Client: The target is an antibiotic biosynthesis monooxygenase from Thermincola, possibly just one domain of it.

Target sequence: MIISIGRLVFKPGMEAKGLETVFENSALGAEQKGCLEATVLQNLDNPAEVLLISKWQDQVSYSNAITNLKRDPKARRLFLKVLPQLEKQPTYASYKILPT

Starting nanobody, numbered sequentially along the chain: QVQLQESGGGLVQPGGSLRLSCTASESTDLFLKMGWYRQISGKERELVARIDDVDGSTDYSDSVKGRFTITRDNTKNTVYLQMNSLKRGDTAVYYCNAIKLLGLVAADIWGQGTQVTVSS

Predicted starting complex, target first:
């Protein structure tokens, strides 16, 4: 199982529009085979900052989902729509869950 | 970290031609678009030409339509800008840009730029 985390910071005045766009993106991700969870978090101290968090069964299912979404015209439009709403370049990382 | 390497800039006379190349350091499989922007001294960076990585459709600024042509070679992870009938007003730093998927988000990637100078 892996977790993908994207960090976005919206431009001043773009927060509501940005959240609408990322909710749509998160919903498309959640429809993909092997997606176990998809969540949008907002930083309590900075409402312009959000995290896109998704949980995936394995690396293969995650990679297949991203490839499928790249080819989907609706998903592609949403990915491009978010760029002008961002104050800075987003960051992204994937993580494995360590046993406790 | 993907990097974009530009080449082909230089000095040319008005009416001349140059071809810019931009090569990505990795496969373009996750790229949505690649293209060229330019910054004329004292002005903001502006779109010159862009090509969709999926359907191959192109977008040009009005100032370069009919003179510039963007093409790609996916086997080399490279886009080209053929610049014909160059004018002094085309003098600028030309930047390669790519829009790549990072998970469920898109991000801009920029090259360092290459100088094109049109001067007699």
């Amino acid at each position: 199982m892996i977790i993908s985390i994207g960090r976005l910071v919206f431009k001043p005045g773009m927060e509501a529009k940005g959240l609408e766009t990322v909710f749509e993106n998160s919903a498309l991700g959640a429809e993909q085979k092997g997606c176990l969870e998809a969540t949008v978090l907002q930083n309590l101290d900075n409402p312009a900052e959000v995290l896109l968090i998704s949980k995936w069964q394995d690396q293969v299912s995650y990679s297949n989902a991203i490839t499928n979404l790249k080819r989907d015209p609706k998903a592609r439009r949403l990915f491009l729509k978010v760029l002008p709403q961002l104050e800075k370049q987003p960051t992204y990382a994937s993580y494995k869950i360590l046993p406790t | 970290q993907v990097q974009l390497q530009e080449s082909g800039g230089g000095l040319v006379q008005p009416g001349g031609s140059l071809r810019l190349s931009c090569t990505a350091s990795e496969s373009t499989d996750l790229f949505l678009k690649m293209g060229w922007y330019r910054q004329i001294s004292g002005k903001e960076r502006e779109l010159v030409a862009r090509i969709d990585d999926v359907d191959g459709s192109t977008d040009y600024s009005d100032s370069v339509k009919g003179r510039f042509t963007i093409t790609r070679d996916n086997t080399k992870n490279t886009v080209y800008l053929q610049m014909n009938s160059l004018k002094r007003g085309d003098t600028a730093v030309y930047y390669c840009n790519a829009i790549k998927l990072l998970g469920l988000v898109a991000a801009d990637i920029w090259g360092q730029g290459t100088q094109v100078t049109v001067s007699s």

Consultant: Every structure and outcome here comes from computer prediction, with nothing measured in a lab.

Client: What does I99V+L102I do in the binder's CDR3?

Consultant: It is predicted to diminish binding. Ile102 adds target Pro90 and Thr91 to leucine's contact with Tyr92, but the shorter Val99 keeps only target Leu83 and loses Leu80. Either change could be responsible. The starting design remains the baseline, the best so far, on which each variant is built.

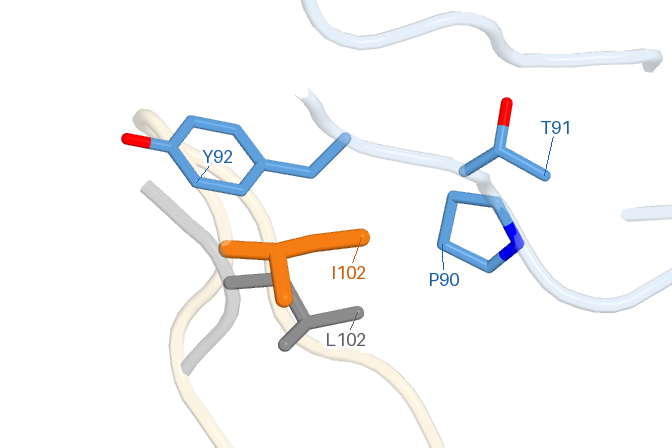
L102I beside target Pro90, Thr91 and Tyr92, with the old side chain gray, the new one orange and target residues blue. Throughout, dashed lines are the polar contacts of just the one model drawn; only those that persist from model to model count as bonds in the text.

Client: How about D53N+G103S, in CDR2 and CDR3?

Consultant: The calculation disfavors it, so the baseline stays. Ser103 gains a hydrogen bond to target Ser4, but neutral Asn53 gives up aspartate's salt bridge with target Lys70, and binder Phe31 loses its backbone hydrogen bond to that lysine. The loosened hold on Lys70 plausibly outweighs the gain.

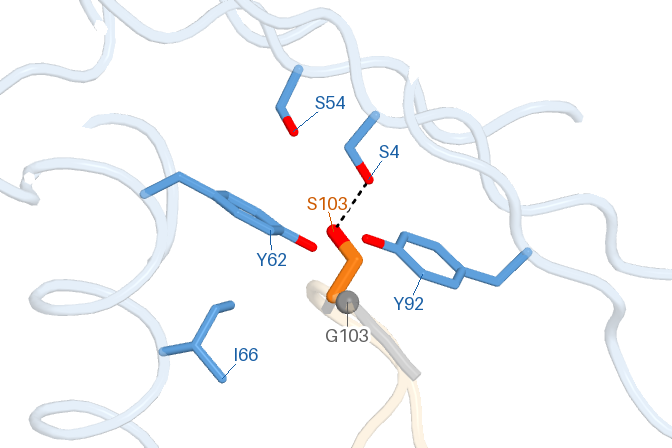
G103S with target Ser4, Tyr62, Ile66 and Tyr92.

Client: And L102Y+A107Y, both in CDR3?

Consultant: This pair is predicted to boost binding and becomes the baseline. Tyr102 keeps target Tyr92, adds Pro90 and hydrogen-bonds to Gln89. Where Ala107 reached only target Pro90, Tyr107 also lies against Leu83, Leu86, Lys88 and Gln89. Broad rings seem to suit this target loop, though their separate contributions are unknown.

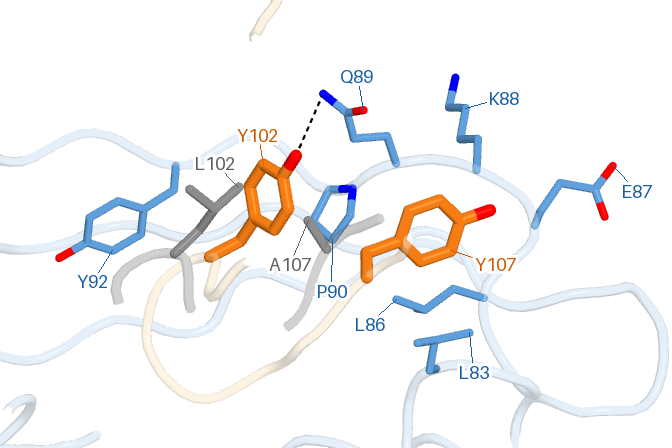
A107Y and L102Y along target Leu86, Lys88, Gln89, Pro90 and Tyr92.

Client: What happens with V105K+A106Y?

Consultant: It is computed to be strongly unfavorable, with no reliable placement of the binder. In the baseline, Val105 sits against target Leu8 and Val82, while Ala106 touches Phe79 and Leu80 and shares a backbone hydrogen bond with Phe79. A charge and a bulky ring may fit poorly in such greasy, close quarters.

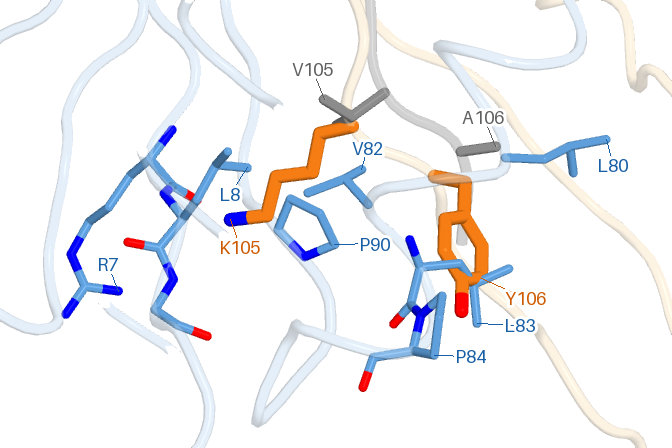
A106Y and V105K laid onto the earlier design's pose, near target Leu8, Leu80, Val82 and Leu83.

Client: What about L32V+Y102F, which brings in CDR1?

Consultant: Predicted binding is about the same, and the baseline is kept. Val32 loses leucine's contacts with target Lys70 and Leu80 and only grazes Arg76. Phe102 still rests against target Gln89 and Pro90, but loses Tyr92 and the hydrogen bond. That suggests the hydroxyl of binder Tyr102 is dispensable.

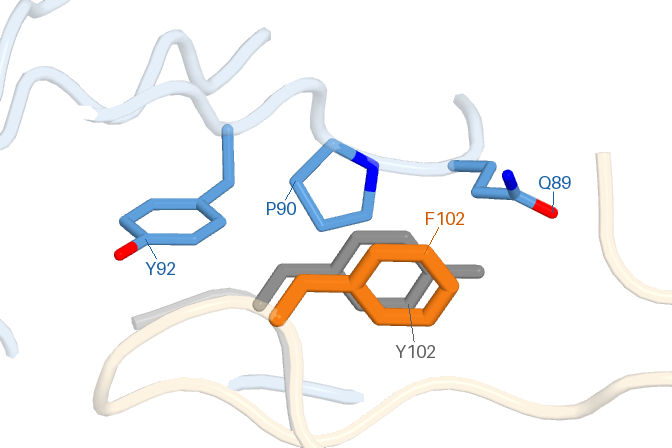
Y102F next to target Gln89, Pro90 and Tyr92.

Client: How does Y102I+Y107V fare?

Consultant: It is disfavored by the calculation and set aside. Ile102 retains only target Tyr92, and Val107 only Pro90. The smaller side chains uncover much of the target loop from Leu86 to Gln89, a likely reason for the drop.

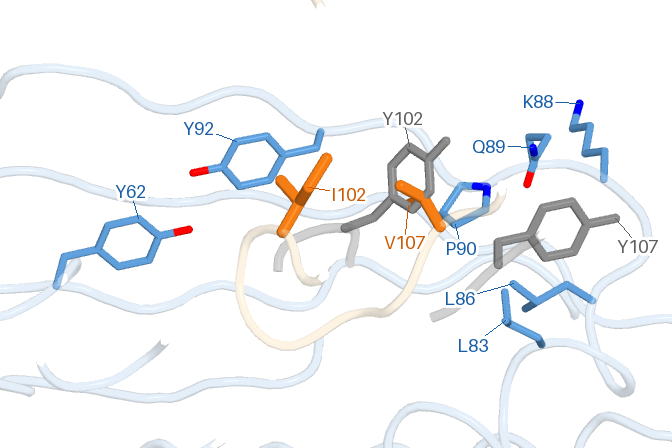
Y107V and Y102I with target Leu86, Lys88, Gln89, Pro90 and Tyr92.

Client: What comes of L32Y+G103Y?

Consultant: The calculation favors it, making it the new baseline. Tyr32 adds target Arg76 to leucine's contacts with Lys70 and Leu80. Gly103 hardly met the target, whereas Tyr103 nestles against target Trp56, Tyr62 and Tyr92, with a backbone hydrogen bond to Tyr92. Filling that aromatic hollow probably helps, although the changes come together.

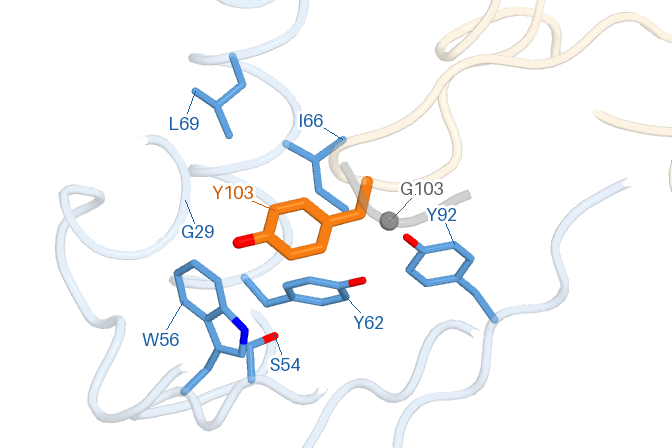
G103Y among target Trp56, Tyr62, Ile66 and Tyr92.

Client: And Y102W+Y107Q?

Consultant: This is predicted to diminish binding sharply, and no trustworthy complex emerges. Both baseline tyrosines lie against target Gln89 and Pro90. Tryptophan may be too large there, or glutamine a poor substitute for a flat ring, but without a structure those are guesses.

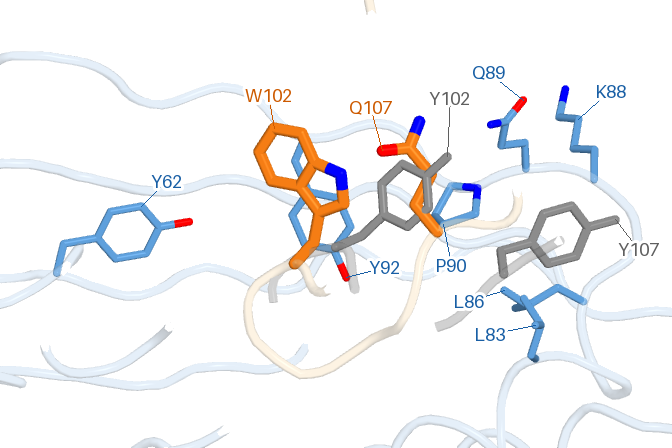
Y107Q and Y102W with target Leu86, Lys88, Gln89 and Pro90.

Client: What does L101E+L104F do in CDR3?

Consultant: The calculation strongly disfavors it and cannot settle on a binding position. Baseline Leu101 touches target Lys70 and Phe79, and Leu104 fits among target Asn25, Ser26, Leu52 and Phe79. Despite the nearby lysine, glutamate may be costly to bury, and phenylalanine could crowd its own site.

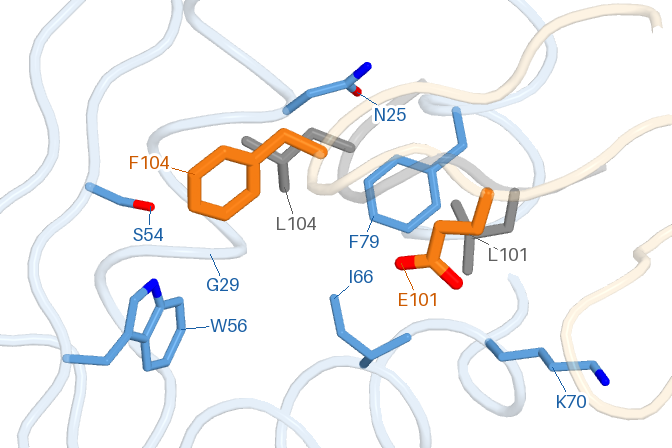
L104F and L101E with target Asn25, Ile66, Lys70 and Phe79.

Client: How about Y32A+Y107R?

Consultant: It is computed to be very unfavorable, so the baseline holds. Ala32 merely brushes target Lys70, Arg76 and Leu80, which tyrosine covered. Arg107 hydrogen-bonds to the backbone of target Pro90 but leaves Leu86, Lys88 and Gln89. That bond apparently cannot make up for the lost ring surfaces.

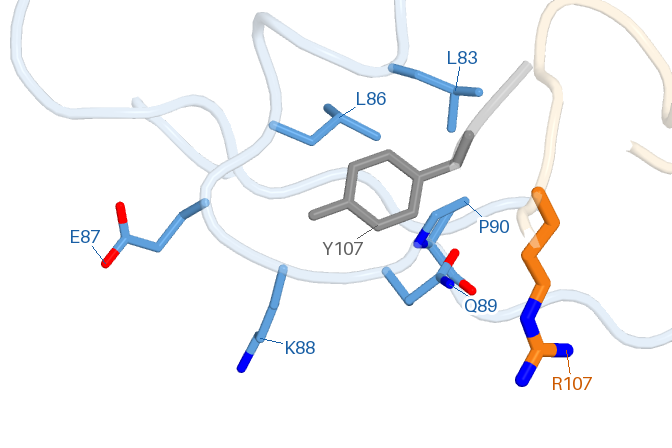
Y107R beside target Leu86, Lys88, Gln89 and Pro90.

Client: What is the outcome for Y32W+Y102I?

Consultant: Predicted binding is greatly diminished, and neither change is kept. Trp32 actually adds target Phe79 and a hydrogen bond to the Lys70 backbone. However, Ile102 loses target Tyr92 and the Gln89 hydrogen bond, while binder Tyr103 loses target Trp56 and its backbone bond to Tyr92. Isoleucine, branched close to the backbone, may disturb its neighbor's seating.

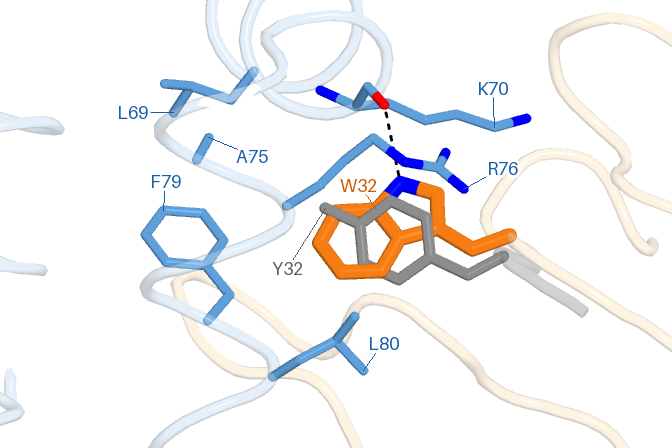
Y32W with target Lys70, Arg76, Phe79 and Leu80.

Client: And V54E+L101M, in CDR2 and CDR3?

Consultant: It is computed to be favorable, and both changes join the baseline. Val54 only skimmed target Arg76, whereas Glu54 forms a salt bridge with it. Flexible Met101 keeps leucine's contacts with target Lys70 and Phe79 and extends to Ile66 and Leu69. Charge pairing and fuller hydrophobic contact could each contribute.

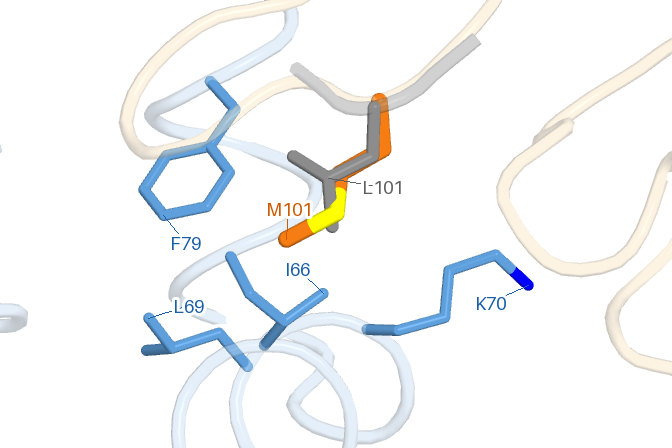
L101M against target Ile66, Leu69, Lys70 and Phe79.

Client: What about Y32W+Y103F?

Consultant: The calculation is essentially neutral, so the baseline stands. Trp32 again gains target Phe79 and the Lys70 backbone bond. Phe103 loses target Tyr62 but keeps tyrosine's other contacts, so the ring seems to matter more than its hydroxyl. Tryptophan looks tolerable here, which casts more suspicion on Ile102 in the earlier pairing.

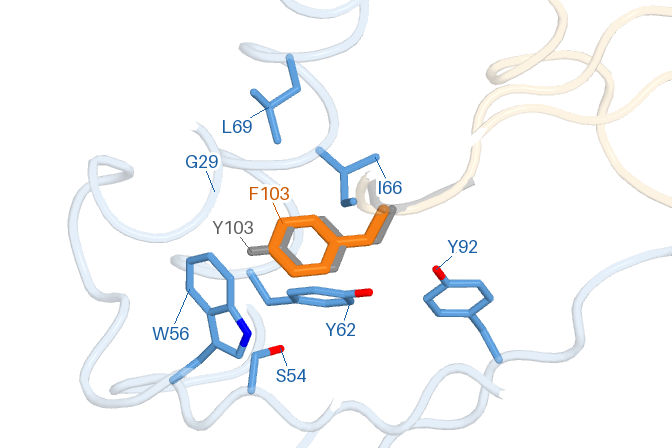
Y103F among target Gly29, Trp56, Tyr62, Ile66, Leu69 and Tyr92.

Client: How does Y32L+V105F fare?

Consultant: It is heavily disfavored by the calculation. Leu32 keeps tyrosine's partners and adds a backbone hydrogen bond to target Arg76. Phe105 trades target Pro90 for Val22, Asn25 and Leu52, while binder Leu30 loses target Ile66 and Lys70. The contacts don't readily explain so large a drop, though the ring may be too bulky for valine's site.

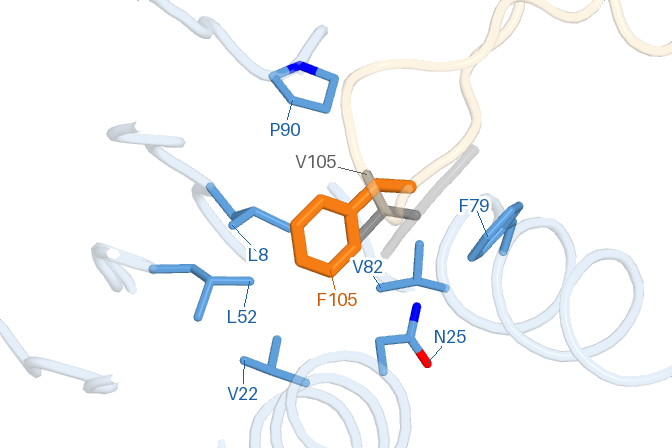
V105F with target Leu8, Val22, Asn25, Leu52, Val82 and Pro90.

Client: What happens with M101F+L104M?

Consultant: That is predicted to diminish binding, leaving the baseline as it is. Phe101 touches the same target residues as methionine, and Met104 adds target Gly29 to leucine's set. Binder Leu30 does lose target Ile66 and Lys70, but the contacts at the changed positions offer no clear explanation.

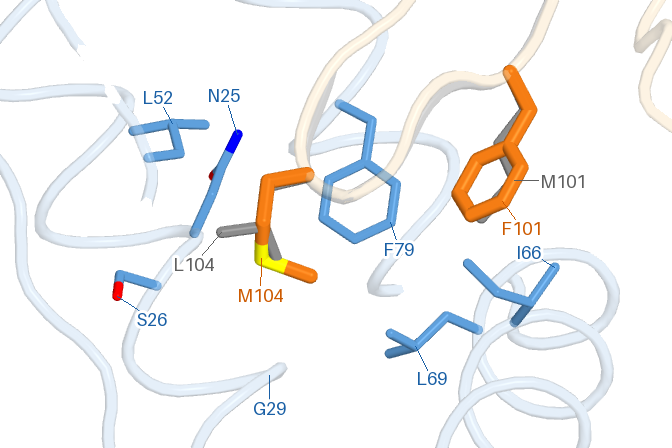
L104M and M101F near target Asn25, Gly29, Ile66, Leu69 and Phe79.

Client: And D52G+I109A, in CDR2 and at the end of CDR3?

Consultant: The pair is computed to be highly unfavorable. Binder Asp52 had a salt bridge with target Arg76, and Ile109 leaned on target Gln89. Neither replacement holds a lasting contact, and binder Leu30 and Tyr32 also lose target Lys70. Lost charge pairing is a plausible cause, though either change might also unsettle its loop.

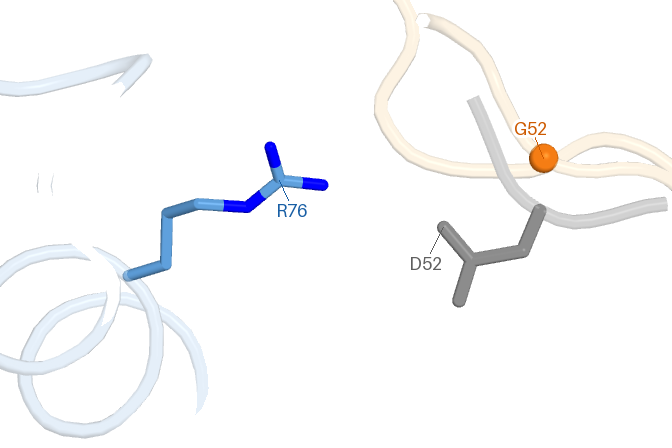
D52G beside target Arg76.

Client: What does Y102N+L104I do?

Consultant: Predicted binding hardly moves, and the baseline is retained. Ile104 reproduces leucine's contacts, including the backbone hydrogen bond to target Asn25. Asn102 keeps only target Tyr92, giving up Gln89 and Pro90. A ring at binder position 102 therefore seems optional in this setting.

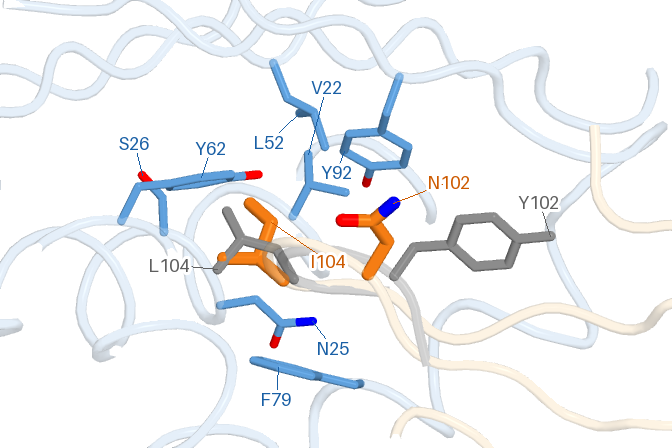
L104I and Y102N with target Asn25, Ser26, Leu52, Phe79 and Tyr92.

Client: How about Y103G+V105F?

Consultant: The calculation disfavors it. Gly103 vacates the hollow lined by target Trp56, Tyr62 and Tyr92 and loses the backbone hydrogen bond. Phe105 again reaches target Val22, Asn25 and Leu52 at the expense of Pro90. The empty hollow, the larger ring or both could be responsible.

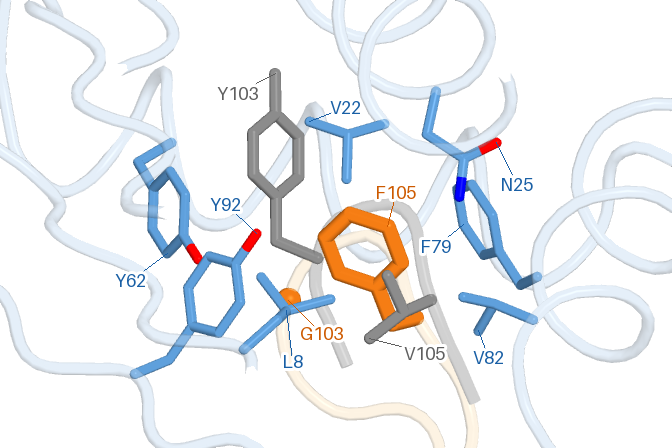
V105F and Y103G with target Leu8, Val22, Tyr62, Val82 and Tyr92.

Client: And Y102P+Y103S?

Consultant: It is predicted to diminish binding substantially. Pro102 and Ser103 each touch only target Tyr92, losing the tyrosines' hydrogen bonds and their reach to target Gln89, Pro90, Trp56 and Tyr62. Serine is probably too small for the hollow, and proline may also constrain the binder's loop.

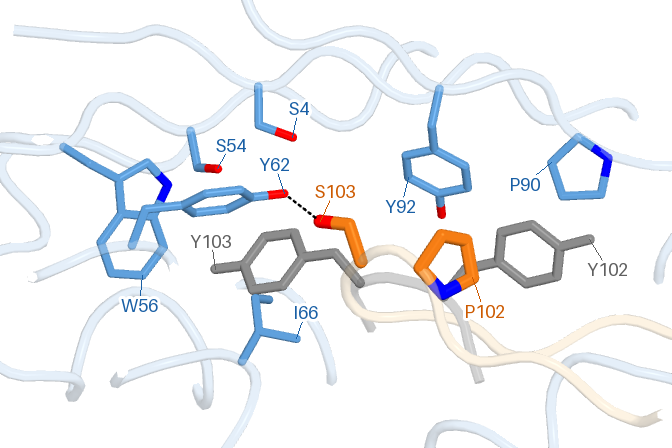
Y103S and Y102P near target Trp56, Tyr62, Pro90 and Tyr92.

Client: Which design is best overall?

Consultant: The one carrying L32Y+V54E+L101M+L102Y+G103Y+A107Y. It is strongly favored over the start by the calculation, and its interface is predicted with confidence.

Final sequence: QVQLQESGGGLVQPGGSLRLSCTASESTDLFYKMGWYRQISGKERELVARIDDEDGSTDYSDSVKGRFTITRDNTKNTVYLQMNSLKRGDTAVYYCNAIKMYYLVAYDIWGQGTQVTVSS

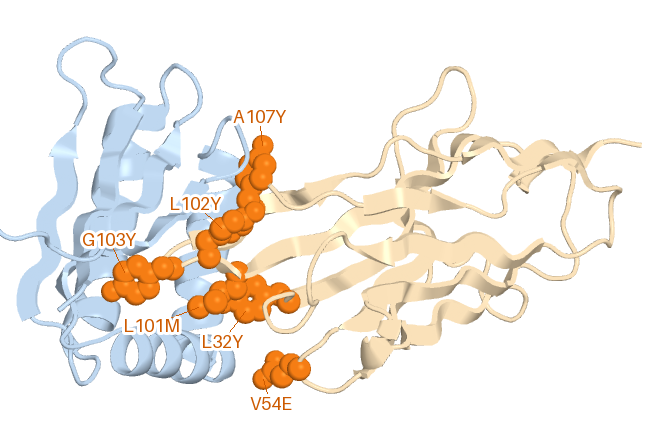
The whole final complex, with the target pale blue, the binder pale orange and side chains that differ from the start as orange spheres.

Client: So what does this target want from a binder?

Consultant: The predictions favor a largely hydrophobic CDR3 backed by an acidic CDR2, although paired changes make individual roles inferences. An aromatic ring at binder position 103 fills the hollow by target Trp56, Tyr62 and Tyr92, and Tyr107 covers the target loop from Leu86 to Pro90. Binder Met101 and a leucine or isoleucine at 104 meet target Phe79, while Val105 and Ala106 appear best kept compact and nonpolar.

Binder Asp52 and Glu54 pair with target Arg76, and Asp53 with Lys70. Tyrosine at binder position 32 covers both of those basic residues, and tryptophan can be tolerated there. Position 102 is less demanding, accepting tyrosine, phenylalanine or asparagine in the pairings tried.

The predictions argue against removing the CDR2 acids, giving up the ring at binder position 103 or 107, putting charge at 101 or 105, or placing phenylalanine at 101, 104 or 105. Variants with isoleucine, proline or tryptophan at 102 are also disfavored. Additional contacts alone do not ensure better predicted binding, so each side chain should match the shape and charge of its site.